Scientist: The target is the putative N-acetyltransferase YjaB from Limimaricola: MTGPLKVETIPEAAIIPLASLWHDGWHEAHDHLVPSYDAATRSRGRFADRLRREHPSGRMVRLEDRPVGLCLTSGAEISQLFVDVTARRLGVGRVLLADVERHIALSGHDEASLTVVQGNDQARGFYERHGWRRDGLTTIEIKHGSRSAVLYLWRFAKTVMC

The starting minibinder is: SDDEEEIERMLEEFRRYIKNRYPGLQVVFLDENGKPSGYRSMTAEEFKEFLQEVLDKIDEVAAQ

Co-folded model of the target and the binder:
Amino acid sequence: MTGPLKVETIPEAAIIPLASLWHDGWHEAHDHLVPSYDAATRSRGRFADRLRREHPSGRMVRLEDRPVGLCLTSGAEISQLFVDVTARRLGVGRVLLADVERHIALSGHDEASLTVVQGNDQARGFYERHGWRRDGLTTIEIKHGSRSAVLYLWRFAKTVMC
Amino acid sequence: SDDEEEIERMLEEFRRYIKNRYPGLQVVFLDENGKPSGYRSMTAEEFKEFLQEVLDKIDEVAAQ
């Protein structure tokens, strides 16, 4: 059942097809649950705009010639790891994660990090099985004028020196 | 007011979504003094923009 997985830096030519894959997967997973005002803003163009900004530091995976996942980073932080639902349980997440860890190490960082929302036991379990450790609680503040919202998240970390 | 009612509806939708998609995620809205209920006295349109920024940030930082 498993074909070859190929990982590469996200090329400019892949932005549109990856944006469509990400968009379709997001809506399939969330359309029946999301606030009405949020679903309307999640266009293919918005996903493509993010990929245009971040693709040089991002990795993608193909199953044979079909794109099936992506990972975005900022410095030593993994900011997004998406795996297409039709390719789950095929090792795509594991392969992407290992590749990105190596890429972060080759970029000169000693440690990689990411955040996991509290209660997301599936993500927590995935990262812990792959050698990541919980490294404390962190907060993220979103400012809007003089007001703010604060998110409370777990920080995960892994030593990636090669 | 009409704004207060619309904001309460948007908050209910937001909290239901968070409970389903990110169970255990805590989101706290703070006023200018750092106290809870930072959405009070906002117009519904202002609050909608604020919520969209919060949802965008959650998606940016939530590793899968």

Colleague: Every structure and effect we discuss is computed, not measured.

Scientist: In the first trial, does binder glycine 24 to leucine improve the predicted fit?

Colleague: No, predicted binding worsens sharply. Gly24 sits in a loop, grazing the target's Gln118, and the leucine variant has no reliable placement. The loop may need backbone angles that only glycine adopts easily.

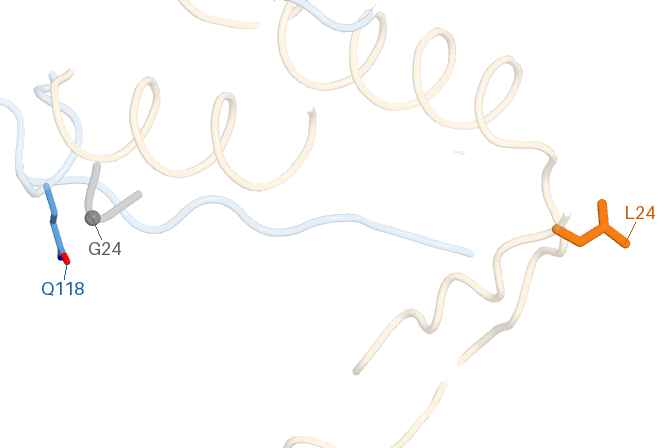
Glycine 24 to leucine, overlaid on the earlier pose near target Gln118, with the old side chain gray, the new orange and target residues blue. Throughout, dashed lines are the polar contacts of just the one model drawn; only those that persist from model to model count as bonds in the text.

Scientist: Does glutamine 26 to alanine retain, exceed or fall short of the baseline's predicted binding?

Colleague: It falls far short, with no dependable pose. This loop glutamine only brushes the target's Val150, Leu151 and Tyr152, so its contacts don't explain the loss.

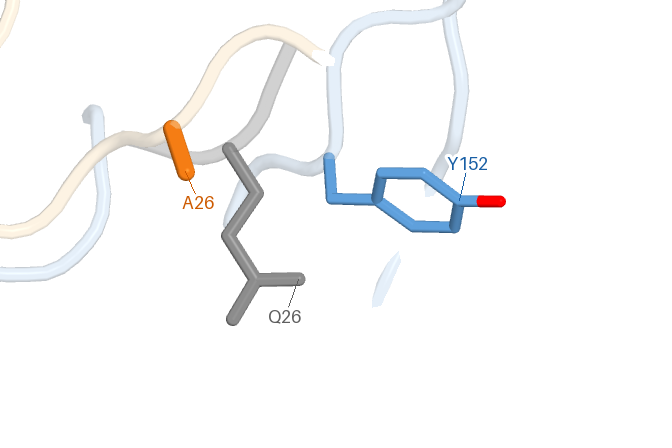
Glutamine 26 to alanine, overlaid on the earlier pose near target Tyr152.

Scientist: Phenylalanine 50 to lysine: keep or toss?

Colleague: Toss; predicted binding worsens. Phe50, on the binder's second helix, rests against the target's His144, Arg147, Ser148 and Ala149. Lysine leaves the pose uncertain, perhaps because it trades a broad ring for a positive charge near Arg147.

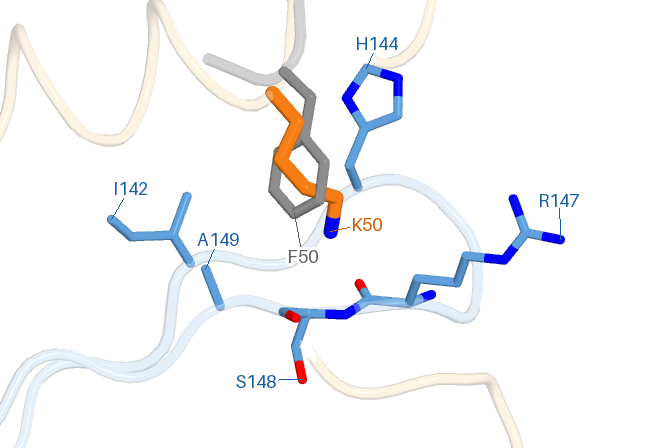
Phenylalanine 50 to lysine, with target His144, Arg147, Ser148 and Ala149.

Scientist: True or false: with proline 23 to aspartate, the binder is predicted to bind less well than the baseline.

Colleague: True, much less well. Pro23 lightly touches the target's loop from Gln118 to Asn120, and the variant cannot be placed reliably. A negative charge may be unwelcome here.

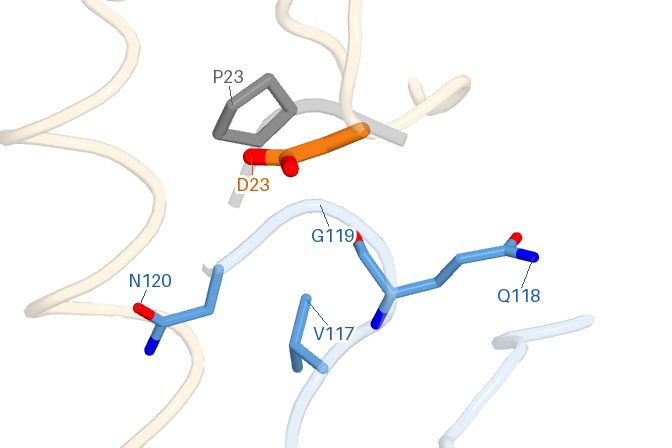
Proline 23 to aspartate, with target Val117 through Asn120.

Scientist: How would you classify glutamine 26 to leucine together with glutamate 32 to tyrosine?

Colleague: Strongly affinity-reducing in the prediction, with no settled pose. Both loop residues had only glancing contacts, Glu32 with the target's Ser146 and Arg147. The earlier alanine result casts suspicion on losing Gln26, but either change could contribute.

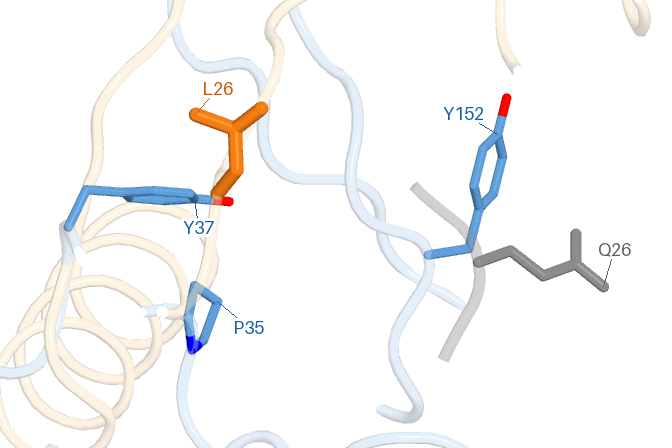
Glutamine 26 to leucine, overlaid on the earlier pose, with target Pro35, Tyr37 and Tyr152.

Scientist: What does valine 54 to aspartate do to the interaction?

Colleague: It is predicted to loosen it greatly. Val54, on the second helix, lies against the target's Ile142, and aspartate yields no trustworthy pose. Burying a charge against that hydrophobic side chain is probably costly.

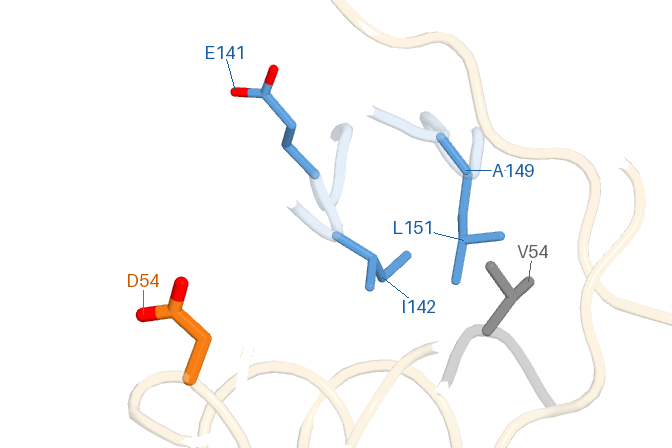
Valine 54 to aspartate, overlaid on the earlier pose, with target Ile142, Ala149 and Leu151.

Scientist: Do phenylalanine 50 to tryptophan and glutamate 53 to leucine together improve the fit?

Colleague: Yes, predicted binding improves, and this becomes the baseline. Trp50 keeps the phenylalanine's contacts and adds a hydrogen bond to the target's Ile142 backbone, which its ring NH makes possible. Leu53 gives up glutamate's hydrogen bond to target His144 and only skims Ile142 and Lys143. Tryptophan looks the likelier contributor, but neither change is isolated.

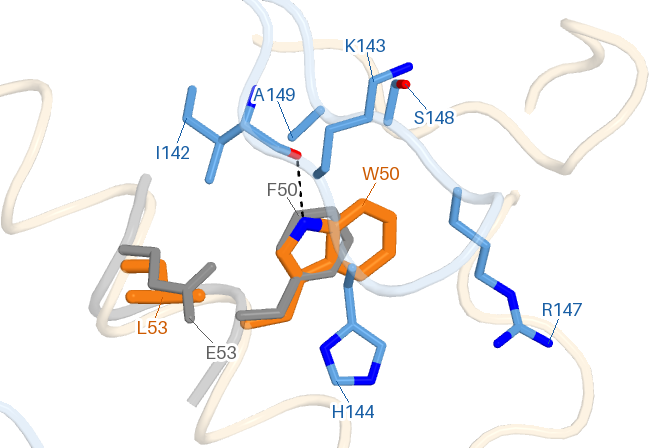
Phenylalanine 50 to tryptophan and glutamate 53 to leucine, with target Ile142 through His144 and Arg147 through Ala149.

Scientist: How does glutamate 46 to serine with glutamate 60 to glutamine compare with that baseline?

Colleague: It roughly retains the predicted binding, so the baseline stands. Both second-helix glutamates had marginal contacts. Ser46 now hydrogen-bonds to the target's His144 and Gln60 leans on its Arg50, but binder Met42 loses contact with His144 and binder Arg40 loses its bond to Arg147. Gains and losses may cancel.

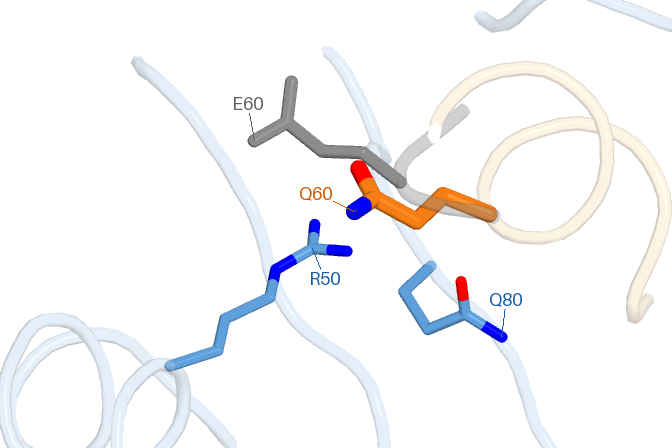
Glutamate 60 to glutamine, with target Arg50 and Gln80.

Scientist: Leucine 30 to lysine: keep or toss?

Colleague: Either; predicted binding is essentially unaffected, and leucine stays. Both versions of this strand residue pair backbone to backbone with the target's Ser148 and touch Val150. Lysine's long carbon chain can apparently stand in for leucine.

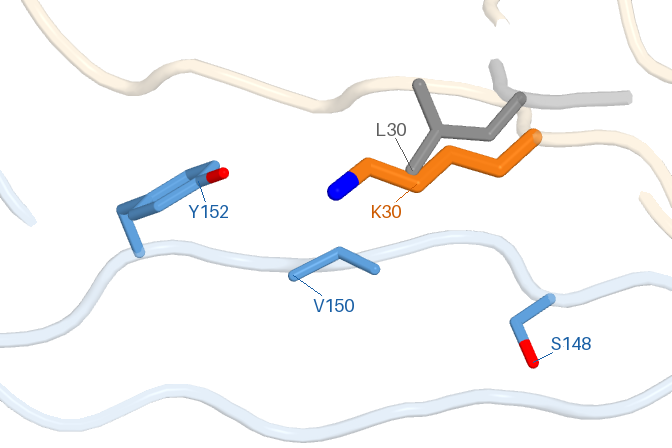
Leucine 30 to lysine, with target Ser148, Val150 and Tyr152.

Scientist: True or false: tyrosine 22 to histidine plus leucine 25 to isoleucine weakens predicted binding.

Colleague: True, severely, and the pose becomes uncertain. Both loop residues lay against the target's Val117, and Tyr22 also met Trp26. A smaller ring or branching next to the backbone could spoil that fit; this trial cannot separate them.

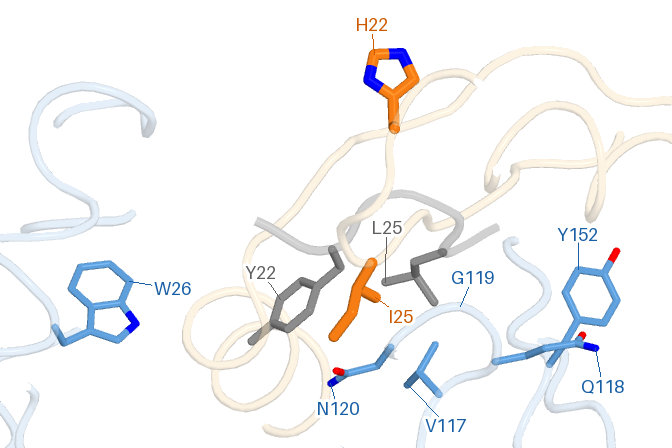
Leucine 25 to isoleucine and tyrosine 22 to histidine, with target Trp26, Val117 through Asn120, and Tyr152.

Scientist: How would you classify proline 23 to leucine?

Colleague: Neutral for predicted affinity, so it isn't adopted. Where proline only grazed the target, leucine forms a backbone hydrogen bond with its Gly119. Proline seems dispensable, suggesting that the earlier trouble came from aspartate itself, though the baseline has since changed.

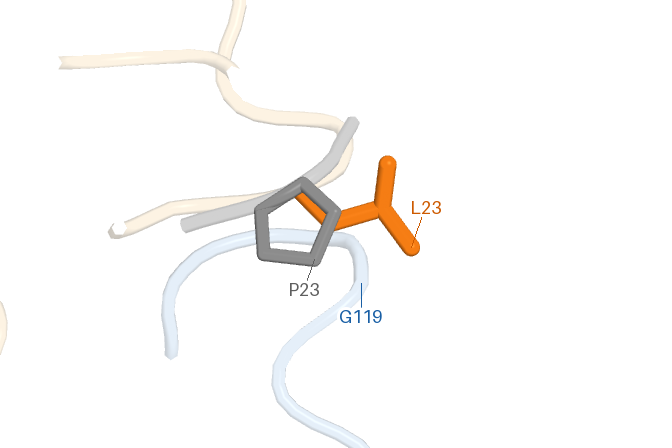
Proline 23 to leucine, with target Gly119.

Scientist: What do arginine 40 to asparagine and aspartate 56 to glutamate do together?

Colleague: Nothing notable; the predicted interaction holds and the baseline stays. Loop position 40 loses its bond to the target's Arg147. On the second helix, Glu56 keeps the salt bridge to target Arg46 and loses the one to Arg42, but also escapes the like charge of Asp38, which may compensate.

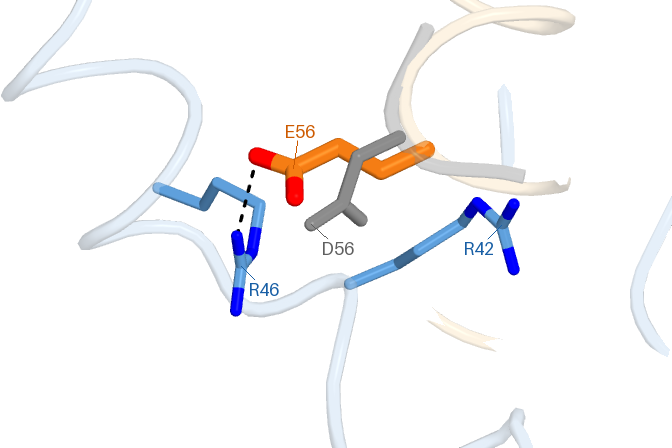
Aspartate 56 to glutamate, with target Arg42 and Arg46.

Scientist: Does leucine 25 to histidine improve the fit?

Colleague: Yes, predicted binding improves, giving a new baseline. Leucine rested on the target's Val117, whereas histidine also reaches Gln118, Leu151 and Tyr152. A flat, polar ring plausibly suits this mix of polar and hydrophobic neighbours, although the binder's first helix loses hydrogen bonds to target Ser36 and Tyr37.

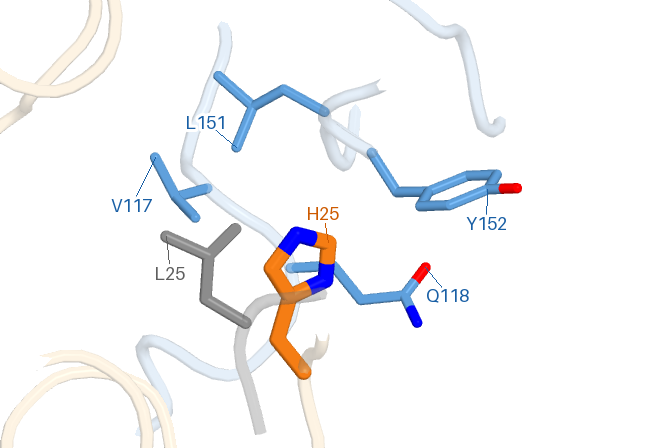
Leucine 25 to histidine, with target Val117, Gln118, Leu151 and Tyr152.

Scientist: How does arginine 21 to histidine with histidine 25 to leucine compare with the baseline?

Colleague: It falls short in predicted binding. His21, on the first helix, replaces faint contacts with hydrogen bonds to the backbone of target Ala29 and His30, yet Leu25 makes only slight contact. That fits histidine's value at 25, though His21's own effect is unknown.

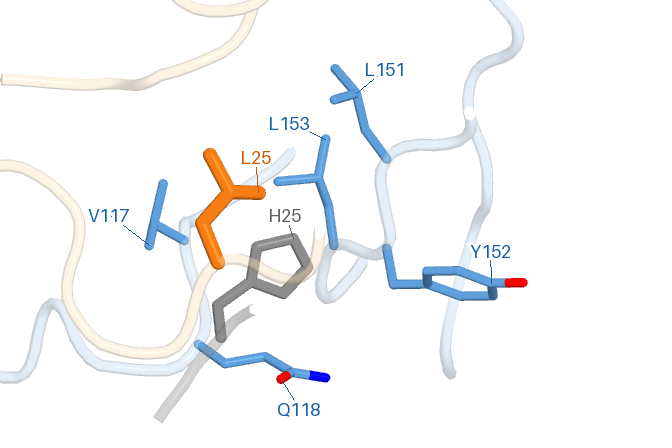
Histidine 25 to leucine, with target Val117, Gln118 and Leu151 through Leu153.

Scientist: Glutamine 26 to valine with leucine 30 to lysine: keep or toss?

Colleague: Toss; predicted binding worsens greatly. Val26 sits more firmly against the target's Tyr152 and Lys30 keeps leucine's contacts, but binder Tyr22 loses target Gly119 and Asn120. Since Lys30 alone was neutral earlier, valine is the likely cause. Glutamine may help shape the loop.

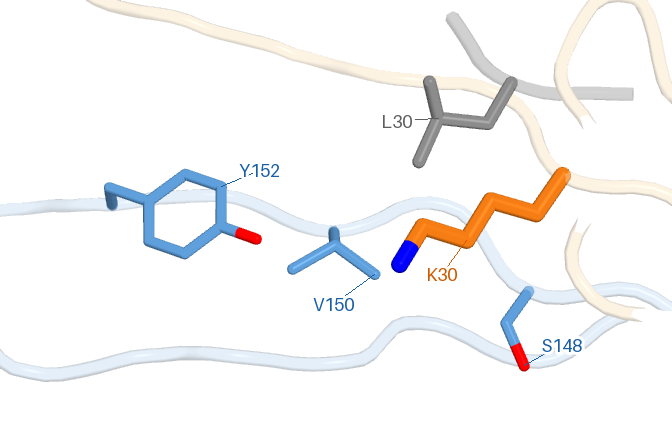
Leucine 30 to lysine, with target Ser148, Val150 and Tyr152.

Scientist: True or false: phenylalanine 29 to methionine plus arginine 40 to glutamate weakens predicted binding.

Colleague: True, by a wide margin. Met29, in the strand, still touches the target's Ala149, while position 40 loses only a slight contact with Arg147. These local contacts hardly explain the drop, though binder Tyr22 and His25 also lose contacts, hinting at a wider shift.

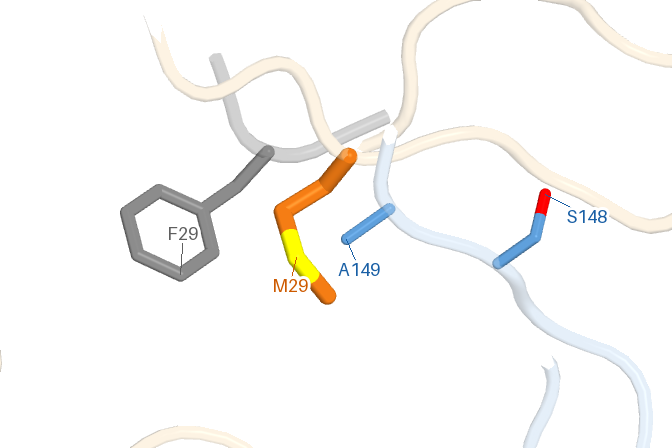
Phenylalanine 29 to methionine, with target Ser148 and Ala149.

Scientist: How would you classify leucine 55 to tyrosine?

Colleague: Affinity-enhancing in the prediction, and it is kept. Tyr55, on the second helix, preserves leucine's contact with the target's Asp38 and its backbone hydrogen bond to Arg42. The larger ring also reaches target Val34 and Pro35, probably covering more hydrophobic surface.

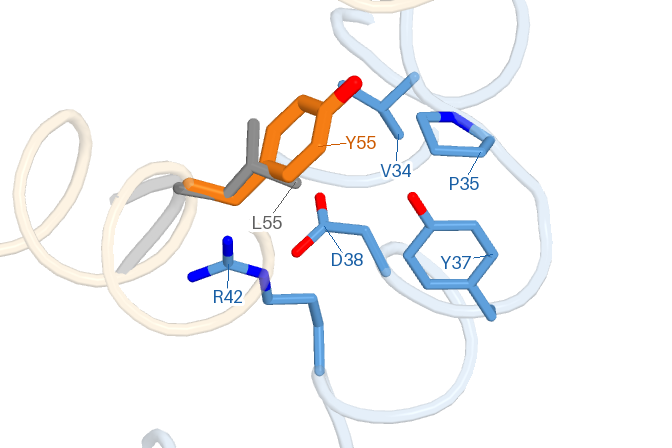
Leucine 55 to tyrosine, with target Val34, Pro35, Tyr37, Asp38 and Arg42.

Scientist: Which design is best overall?

Colleague: That one, predicted to bind far better than the start through a confidently modelled interface. It carries His25, Trp50, Leu53 and Tyr55: SDDEEEIERMLEEFRRYIKNRYPGHQVVFLDENGKPSGYRSMTAEEFKEWLQLVYDKIDEVAAQ

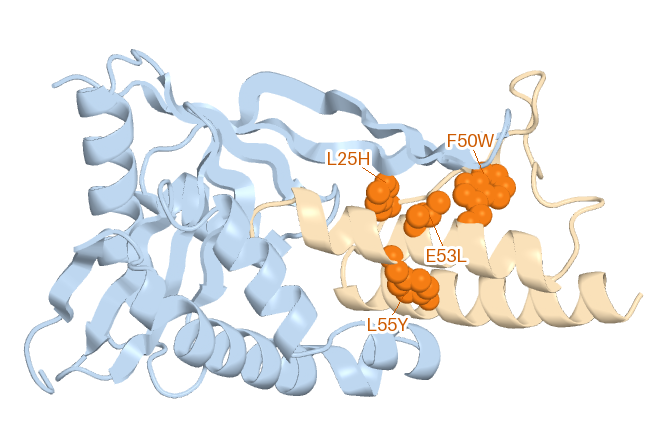
The final complex, with the target pale blue, the binder pale orange and side chains that differ from the start as orange spheres.

Scientist: So what does this target want from a binder?

Colleague: The predictions favor a strand whose Val28 and Leu30 pair with the backbone of target Val150 and Ser148, supported by rings on either side. Those are binder His25 between target Val117 and Tyr152, Trp50 (introduced with Leu53) beside target His144, and Tyr55 against target Val34 and Pro35. They also favor a hydrophobic residue at binder position 54, facing target Ile142. Binder Asp56 and Asp59 supply acidic partners for the target's Arg42 and, for Asp56, Arg46.

Gly24 and Gln26 are best left alone despite their sparse contacts, as are Tyr22 and Phe29, though those two were changed only in pairs. The substitutions to avoid include aspartate at binder positions 23 or 54 and lysine at 50.